The starting design is a 117-residue nanobody set against the helices and a short loop of a putative Se/S carrier protein-like domain-containing protein from Sporomusaceae. All structures and binding outcomes here come from computation, not measurement.

Target: MSEAKDRLISFASVHHAIKAEKLLTEAGVAVTALPTPREISISCGQCLLLAAKDQQQALAVLAQADVLWSKLYSRDQQQRVYELLSEYGRNL

Starting nanobody: EVQLVESGGGLVQPGGSLRLSCAASGGTFSSKYWGWFRQAPGKEREFVAAINLRYGLRAYADSVKGRFTISADNSKNTAYLQMNSLKPEDTAVYYCAKARRGGKKDWGQGTLVTVSS

Here is the predicted structure of the unmutated complex.
Amino acid sequence: MSEAKDRLISFASVHHAIKAEKLLTEAGVAVTALPTPREISISCGQCLLLAAKDQQQALAVLAQADVLWSKLYSRDQQQRVYELLSEYGRNL
Amino acid sequence: EVQLVESGGGLVQPGGSLRLSCAASGGTFSSKYWGWFRQAPGKEREFVAAINLRYGLRAYADSVKGRFTISADNSKNTAYLQMNSLKPEDTAVYYCAKARRGGKKDWGQGTLVTVSS
């Protein structure tokens, strides 16, 4: 089912990723910190993994707290396929 | 385990207002984080608003920003959702949530809000 896919959020710095993990955990969002996934070759040091159902809350919390994330991916756990859903900043 | 009871739902005309309340009781409160979510028939539960009382931070879904206001009174173990300028698309069962350890939430049973002419 489409909700079985999860979400991966990348960050420009480890400091933003650590702050994000703390704030989202405090908000009752289950997150898992991951090093750079080999499948998408993210050069950043750390990403956060969360369920698709938590995406809307997570992005709202990060925006209100001025936490700088970079890219948001949909991840298919079984096929290890990543799809870029959005980038921070809306422009480009 | 915290018990959460929502109240204040009902039938209201478009453009109207409602104020929802969520009372927490029992258990030990480990977080100052409250959330409101909603679920329309046949749809998945979606985020509406959250407040982090530790930092005084409020977050809203884009669909309600500017119309809904979350607040909470930790001394009364109660959170509130002020809903203004209601639209038919706001019709849903509204759920209160309170964060707990491990990235988990305790949930209320919900209160129905119907916005209709």

Residues are numbered sequentially along each chain, without an antibody numbering scheme. In CDR1, Tyr33 rests on target Glu26 and Ala27. In CDR2, Arg54 forms a salt bridge with target Glu26, while Leu57 and Ala59 meet target Gln64 and Ala60. Framework Phe47 lies against target Gln56, Gln57 and Ala60. In CDR3, Ala99 contacts target Ala27, Gly103 pairs backbone to backbone with target Ala30, and Lys105 hydrogen-bonds to target Gln57 and the Gly28 backbone.

Each mutant changes the nanobody and is compared with the reference, the best design so far. Only a predicted gain is carried forward.

Gly102→Leu, in CDR3, is predicted to leave binding about the same. Glycine makes no steady contact and leucine only grazes target Thr25, so the added side chain probably buries little surface.

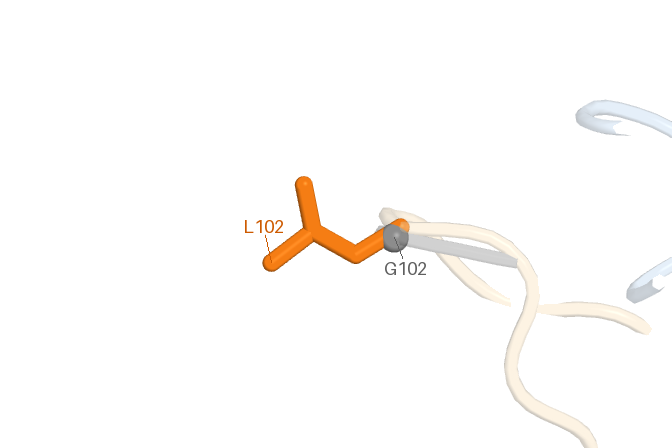
Gly102→Leu, with no target residue near enough to draw; close-ups show the old side chain in gray, the new one in orange and target residues in blue. Throughout, dashed lines are the polar contacts of just the one model drawn; the text counts only contacts that most of the models share.

Ala99→His brings a large predicted loss. Alanine sits against target Ala27, whereas the mutant cannot be placed reliably on the target. A space that suits a methyl group may be too tight for a ring.

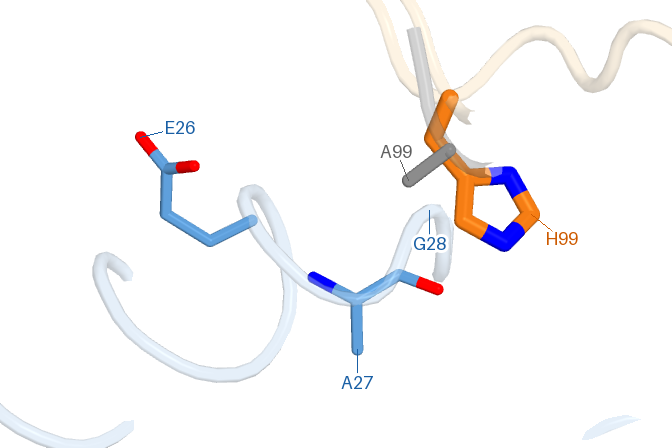
Ala99→His beside target Glu26, Ala27 and Gly28.

Lys105→Glu is predicted to destabilize the complex severely. Lysine lies along target Gly28 and donates hydrogen bonds to its backbone and to Gln57; with glutamate, no dependable binding arrangement emerges. A carboxylate cannot donate those bonds and would likely be repelled by backbone oxygens.

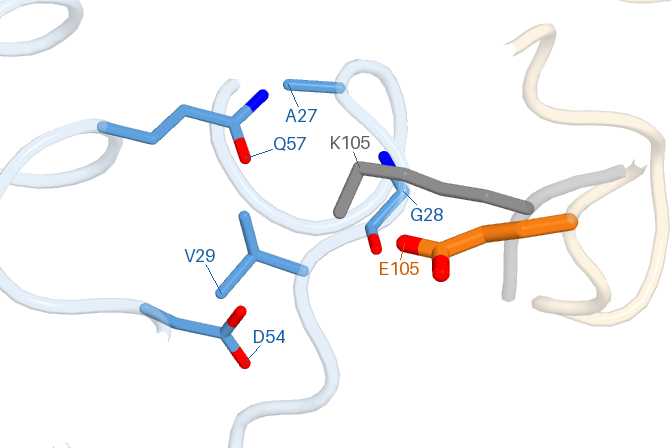
Lys105→Glu laid onto the earlier design's pose, with target Ala27, Gly28, Val29, Asp54 and Gln57.

Ser31→Phe, in CDR1, makes little predicted difference. Serine brushes target Glu26 and phenylalanine lies more fully against it, but a nonpolar ring presumably earns little beside a charged side chain.

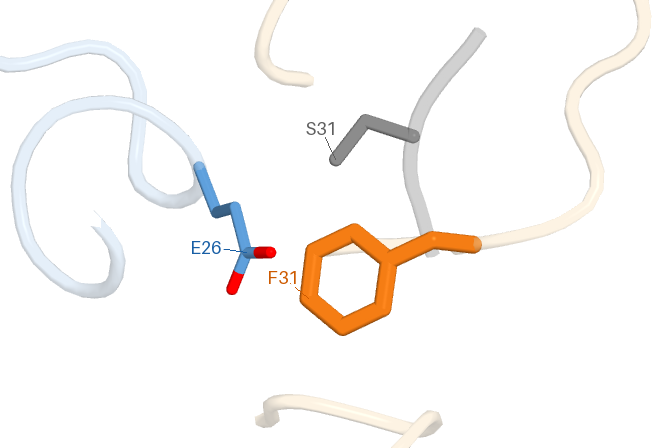
Ser31→Phe near target Glu26, with the old binder laid onto the new pose.

Tyr55→Arg, in CDR2, is predicted to strengthen binding greatly, and this mutant becomes the reference. Tyrosine only skims target Leu23 and Glu26. Arginine lies against the leucine and forms a salt bridge with the glutamate. Its hydrocarbon stem and charged tip seem to suit this mixed patch well enough to outweigh the like charge of nearby target Lys22.

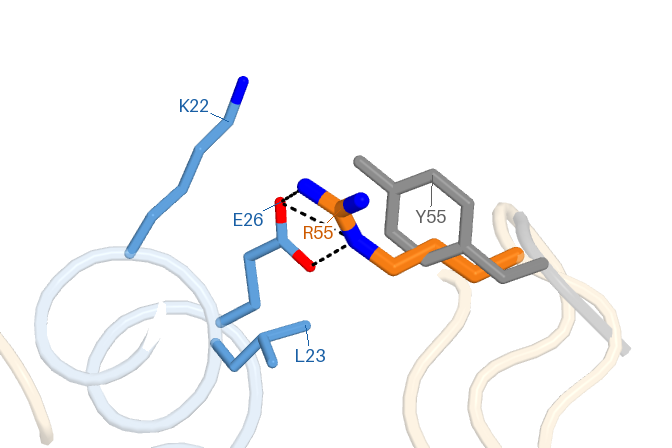
Tyr55→Arg with target Lys22, Leu23 and Glu26.

For Gly103→Tyr, the predicted effect is negative. Tyrosine presses against target Thr25 and Ala30, but the backbone hydrogen bond to Ala30 disappears. Glycine's small size and flexibility probably let the main chains meet.

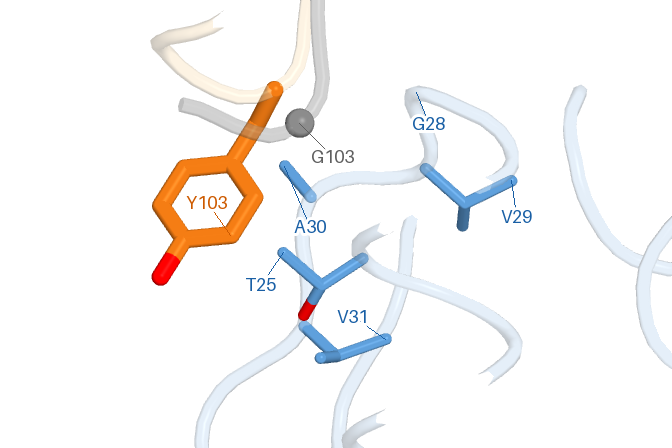
Gly103→Tyr with target Thr25, Gly28, Val29, Ala30 and Val31.

Lys105→Gln gives a large predicted loss. Glutamine still touches target Gly28, but hydrogen-bonds to the Ala27 backbone in place of lysine's partners, Gly28 and Gln57. Nanobody Gly103 also loses its bond to target Ala30. A shorter, neutral donor appears insufficient to hold CDR3 in position.

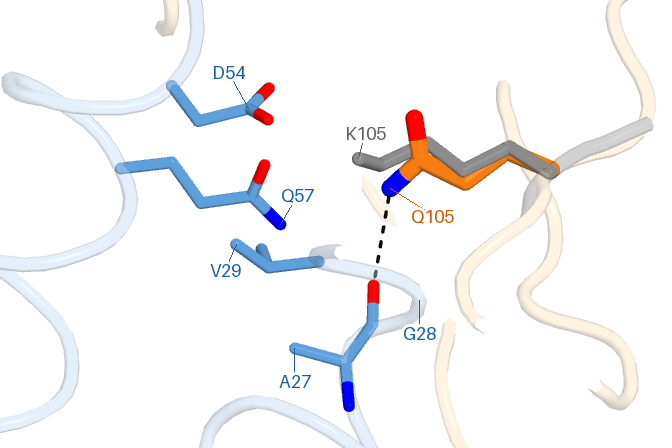
Lys105→Gln with target Ala27, Gly28, Val29, Asp54 and Gln57.

Tyr33→Leu is predicted to weaken binding. Tyrosine covers target Glu26 and Ala27, while leucine keeps only Glu26. Leaving the small, nonpolar alanine less covered may account for the cost.

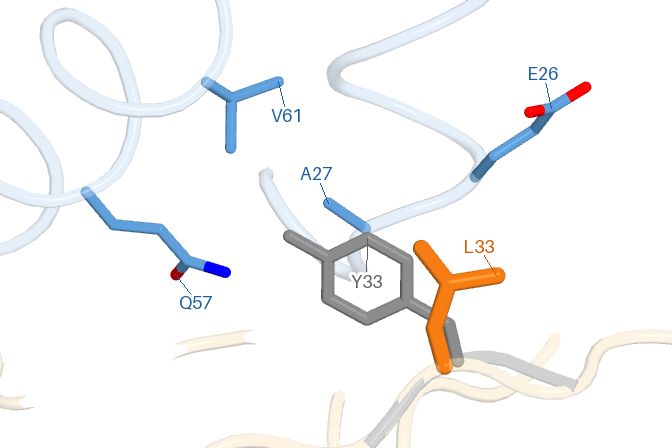
Tyr33→Leu with target Glu26, Ala27, Gln57 and Val61.

Asn52→Ile, in CDR2, yields a predicted gain and joins Arg55 in the reference. Asparagine's hydrogen bond to target Glu26 gives way to glancing contacts with Leu23 and Glu26. Nanobody Tyr33 trades target Glu26 for Gln57, and nanobody Lys105 trades its bond to target Gln57 for one to the Ala27 backbone. Isoleucine's own contacts hardly explain the gain, which may come from this resettling.

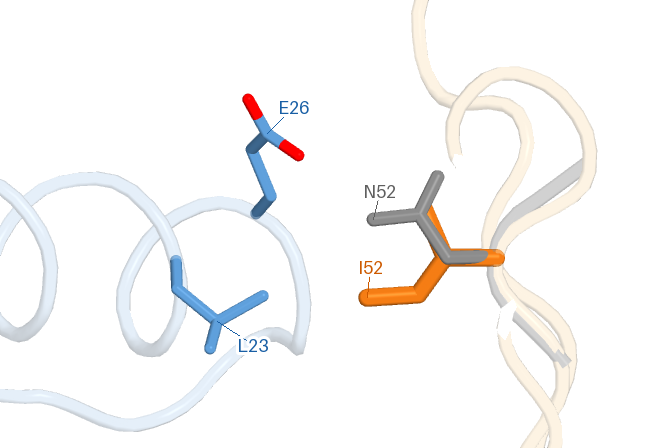
Asn52→Ile with target Leu23 and Glu26.

Lys105→Ser is predicted to weaken binding sharply. Lysine now hydrogen-bonds to the backbone of target Ala27 and Gly28, which serine scarcely reaches. At target Gln57, nanobody Phe37 gains contact as Tyr33 loses it. Taken with glutamate and glutamine, this suggests a need for both length and positive charge.

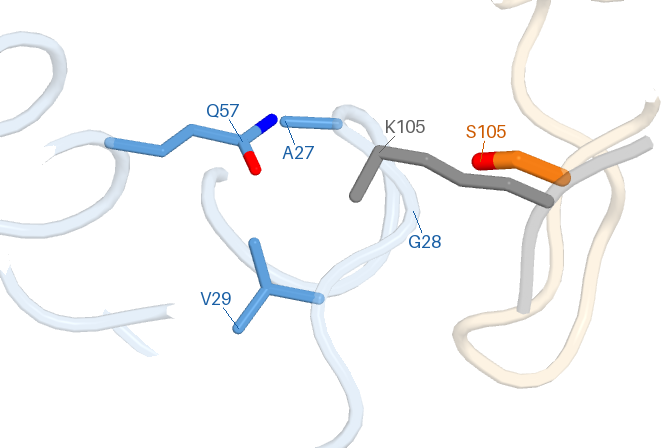
Lys105→Ser with target Ala27, Gly28, Val29 and Gln57.

With Leu57→Arg, the predicted effect is strongly negative. Arginine keeps leucine's contacts with target Gln64 and Ala65 and adds a hydrogen bond to the Gln64 backbone. However, nanobody Tyr33 and Ala59 lose their packing against target Gln57 and Val61, and nanobody Lys105 switches from target Ala27 back to Gln57. The long, charged side chain seems to disturb the wider fit.

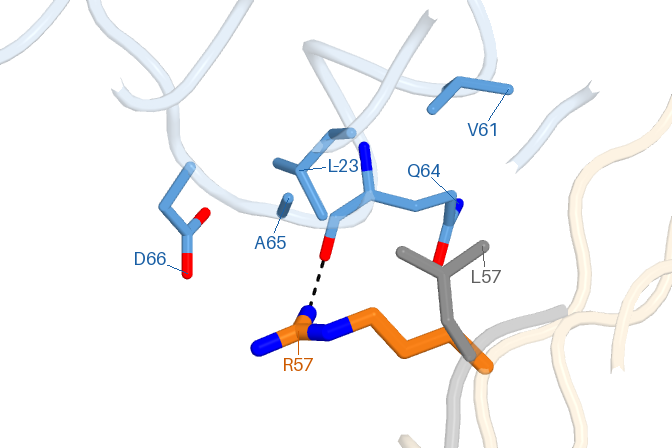
Leu57→Arg with target Leu23, Val61, Gln64, Ala65 and Asp66.

Arg58→Asn, in CDR2, is predicted to be roughly neutral. Both side chains make only marginal contact with target Gln64, so the charge here probably contributes little.

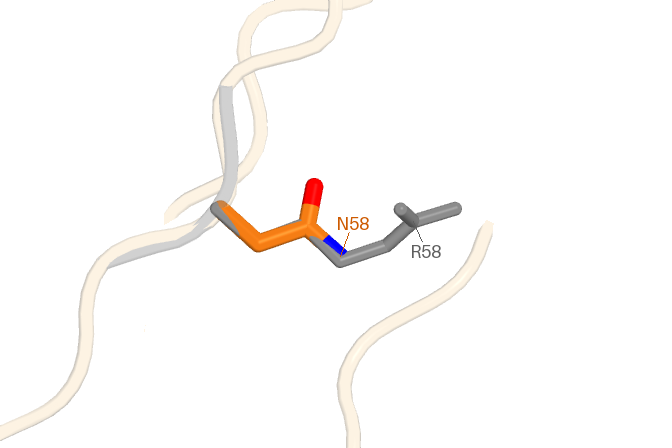
Arg58→Asn, with no target residue near enough to draw.

Tyr33→Val leaves predicted binding essentially unchanged, so tyrosine stays. Valine gives up tyrosine's packing and hydrogen bond with target Gln57 but retains Ala27. Nanobody Ile52 settles against target Glu26 and Ala27, and nanobody Lys105 exchanges its bond to target Ala27 for one to Gln57, perhaps compensating. Unlike leucine, valine keeps the alanine covered, although the two are tested in different references.

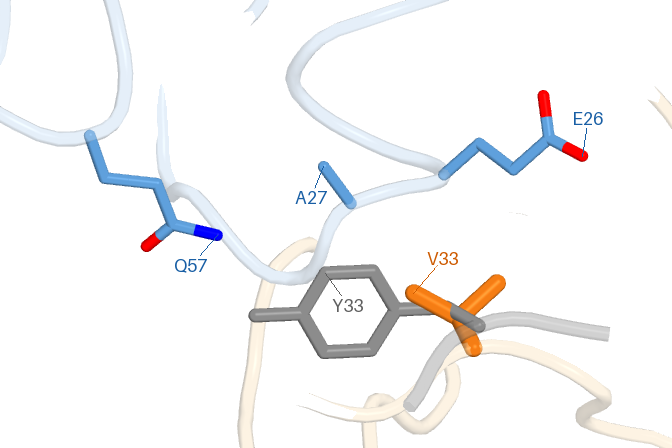
Tyr33→Val with target Glu26, Ala27 and Gln57.

Ala59→Trp is predicted to destabilize the complex greatly. Alanine nestles against target Ala60, Val61 and Gln64, whereas the tryptophan mutant has no trustworthy placement. The bulky indole probably cannot fit so close to the helix.

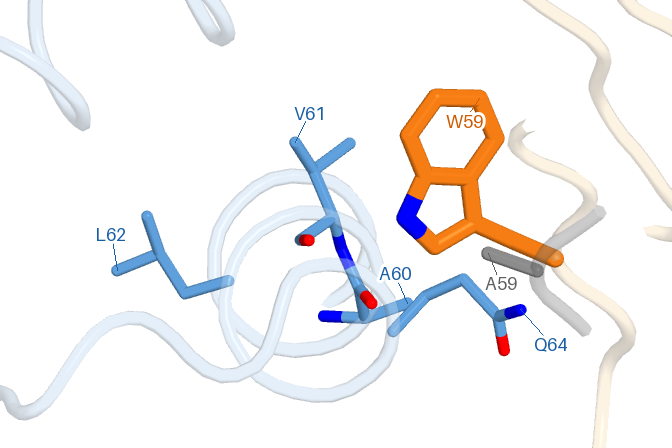
Ala59→Trp with target Ala60, Val61, Leu62 and Gln64.

Leu57→Asn produces a large predicted loss. Asparagine keeps contact with target Gln64 but not Ala65. Nanobody Arg55 loses its salt bridge to target Glu26, and as in the arginine mutant, Tyr33 loses its packing on target Gln57 while Lys105 moves there from target Ala27. Both polar replacements suggest that a nonpolar side chain here steadies the interface.

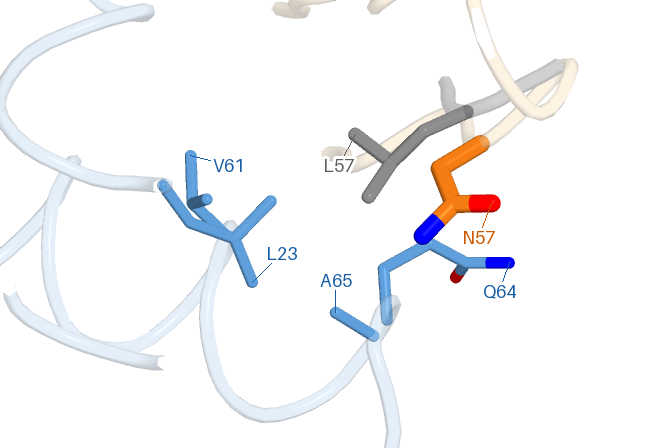
Leu57→Asn with target Leu23, Val61, Gln64 and Ala65.

Arg58→Lys has no appreciable predicted effect. Lysine, like arginine and asparagine, only grazes target Gln64, consistent with a tolerant position at the edge of the site.

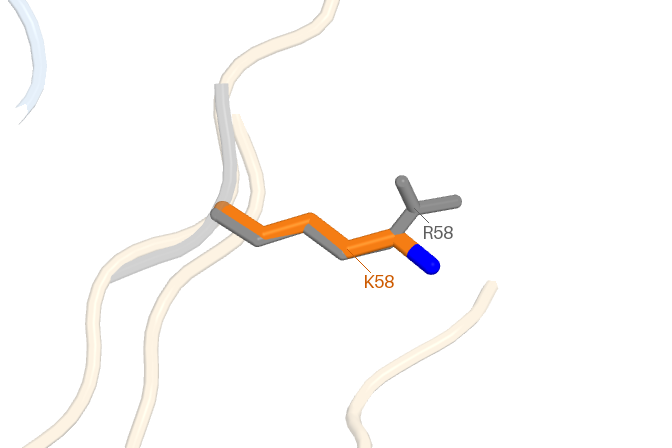
Arg58→Lys, with no target residue near enough to draw.

The best design overall carries Asn52→Ile + Tyr55→Arg. It shows a large predicted gain over the start, and its interface is modelled with confidence.

Final nanobody: EVQLVESGGGLVQPGGSLRLSCAASGGTFSSKYWGWFRQAPGKEREFVAAIILRRGLRAYADSVKGRFTISADNSKNTAYLQMNSLKPEDTAVYYCAKARRGGKKDWGQGTLVTVSS

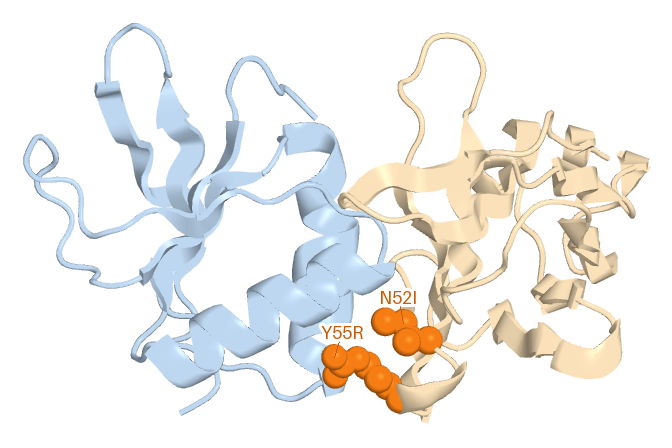
The whole final complex, with the target in pale blue, the nanobody in pale orange and the side chains changed from the start as orange spheres.

For this target, the predictions favor positive charge at Glu26, supplied by nanobody Arg54 and Arg55, with the latter also covering target Leu23. Nearby, nanobody position 52 does better with isoleucine than with asparagine. At the target's Ala27 to Ala30 stretch, they favor a long, positive Lys105 bonding to the backbone and a Gly103 that lets the main chains pair. Nanobody position 33 appears to need contact with target Ala27, which tyrosine provides, as does valine alongside Ile52.

Along the target helix from Gln56 to Ala65, the favored surface is nonpolar: nanobody Leu57, a small Ala59 and Phe47, though the last is never varied. Nanobody positions 31, 58 and 102 look indifferent to the changes tried. The predictions argue against bulk at nanobody positions 59, 99 and 103, leucine at 33, polar or charged residues at 57, and shorter neutral or acidic residues at 105.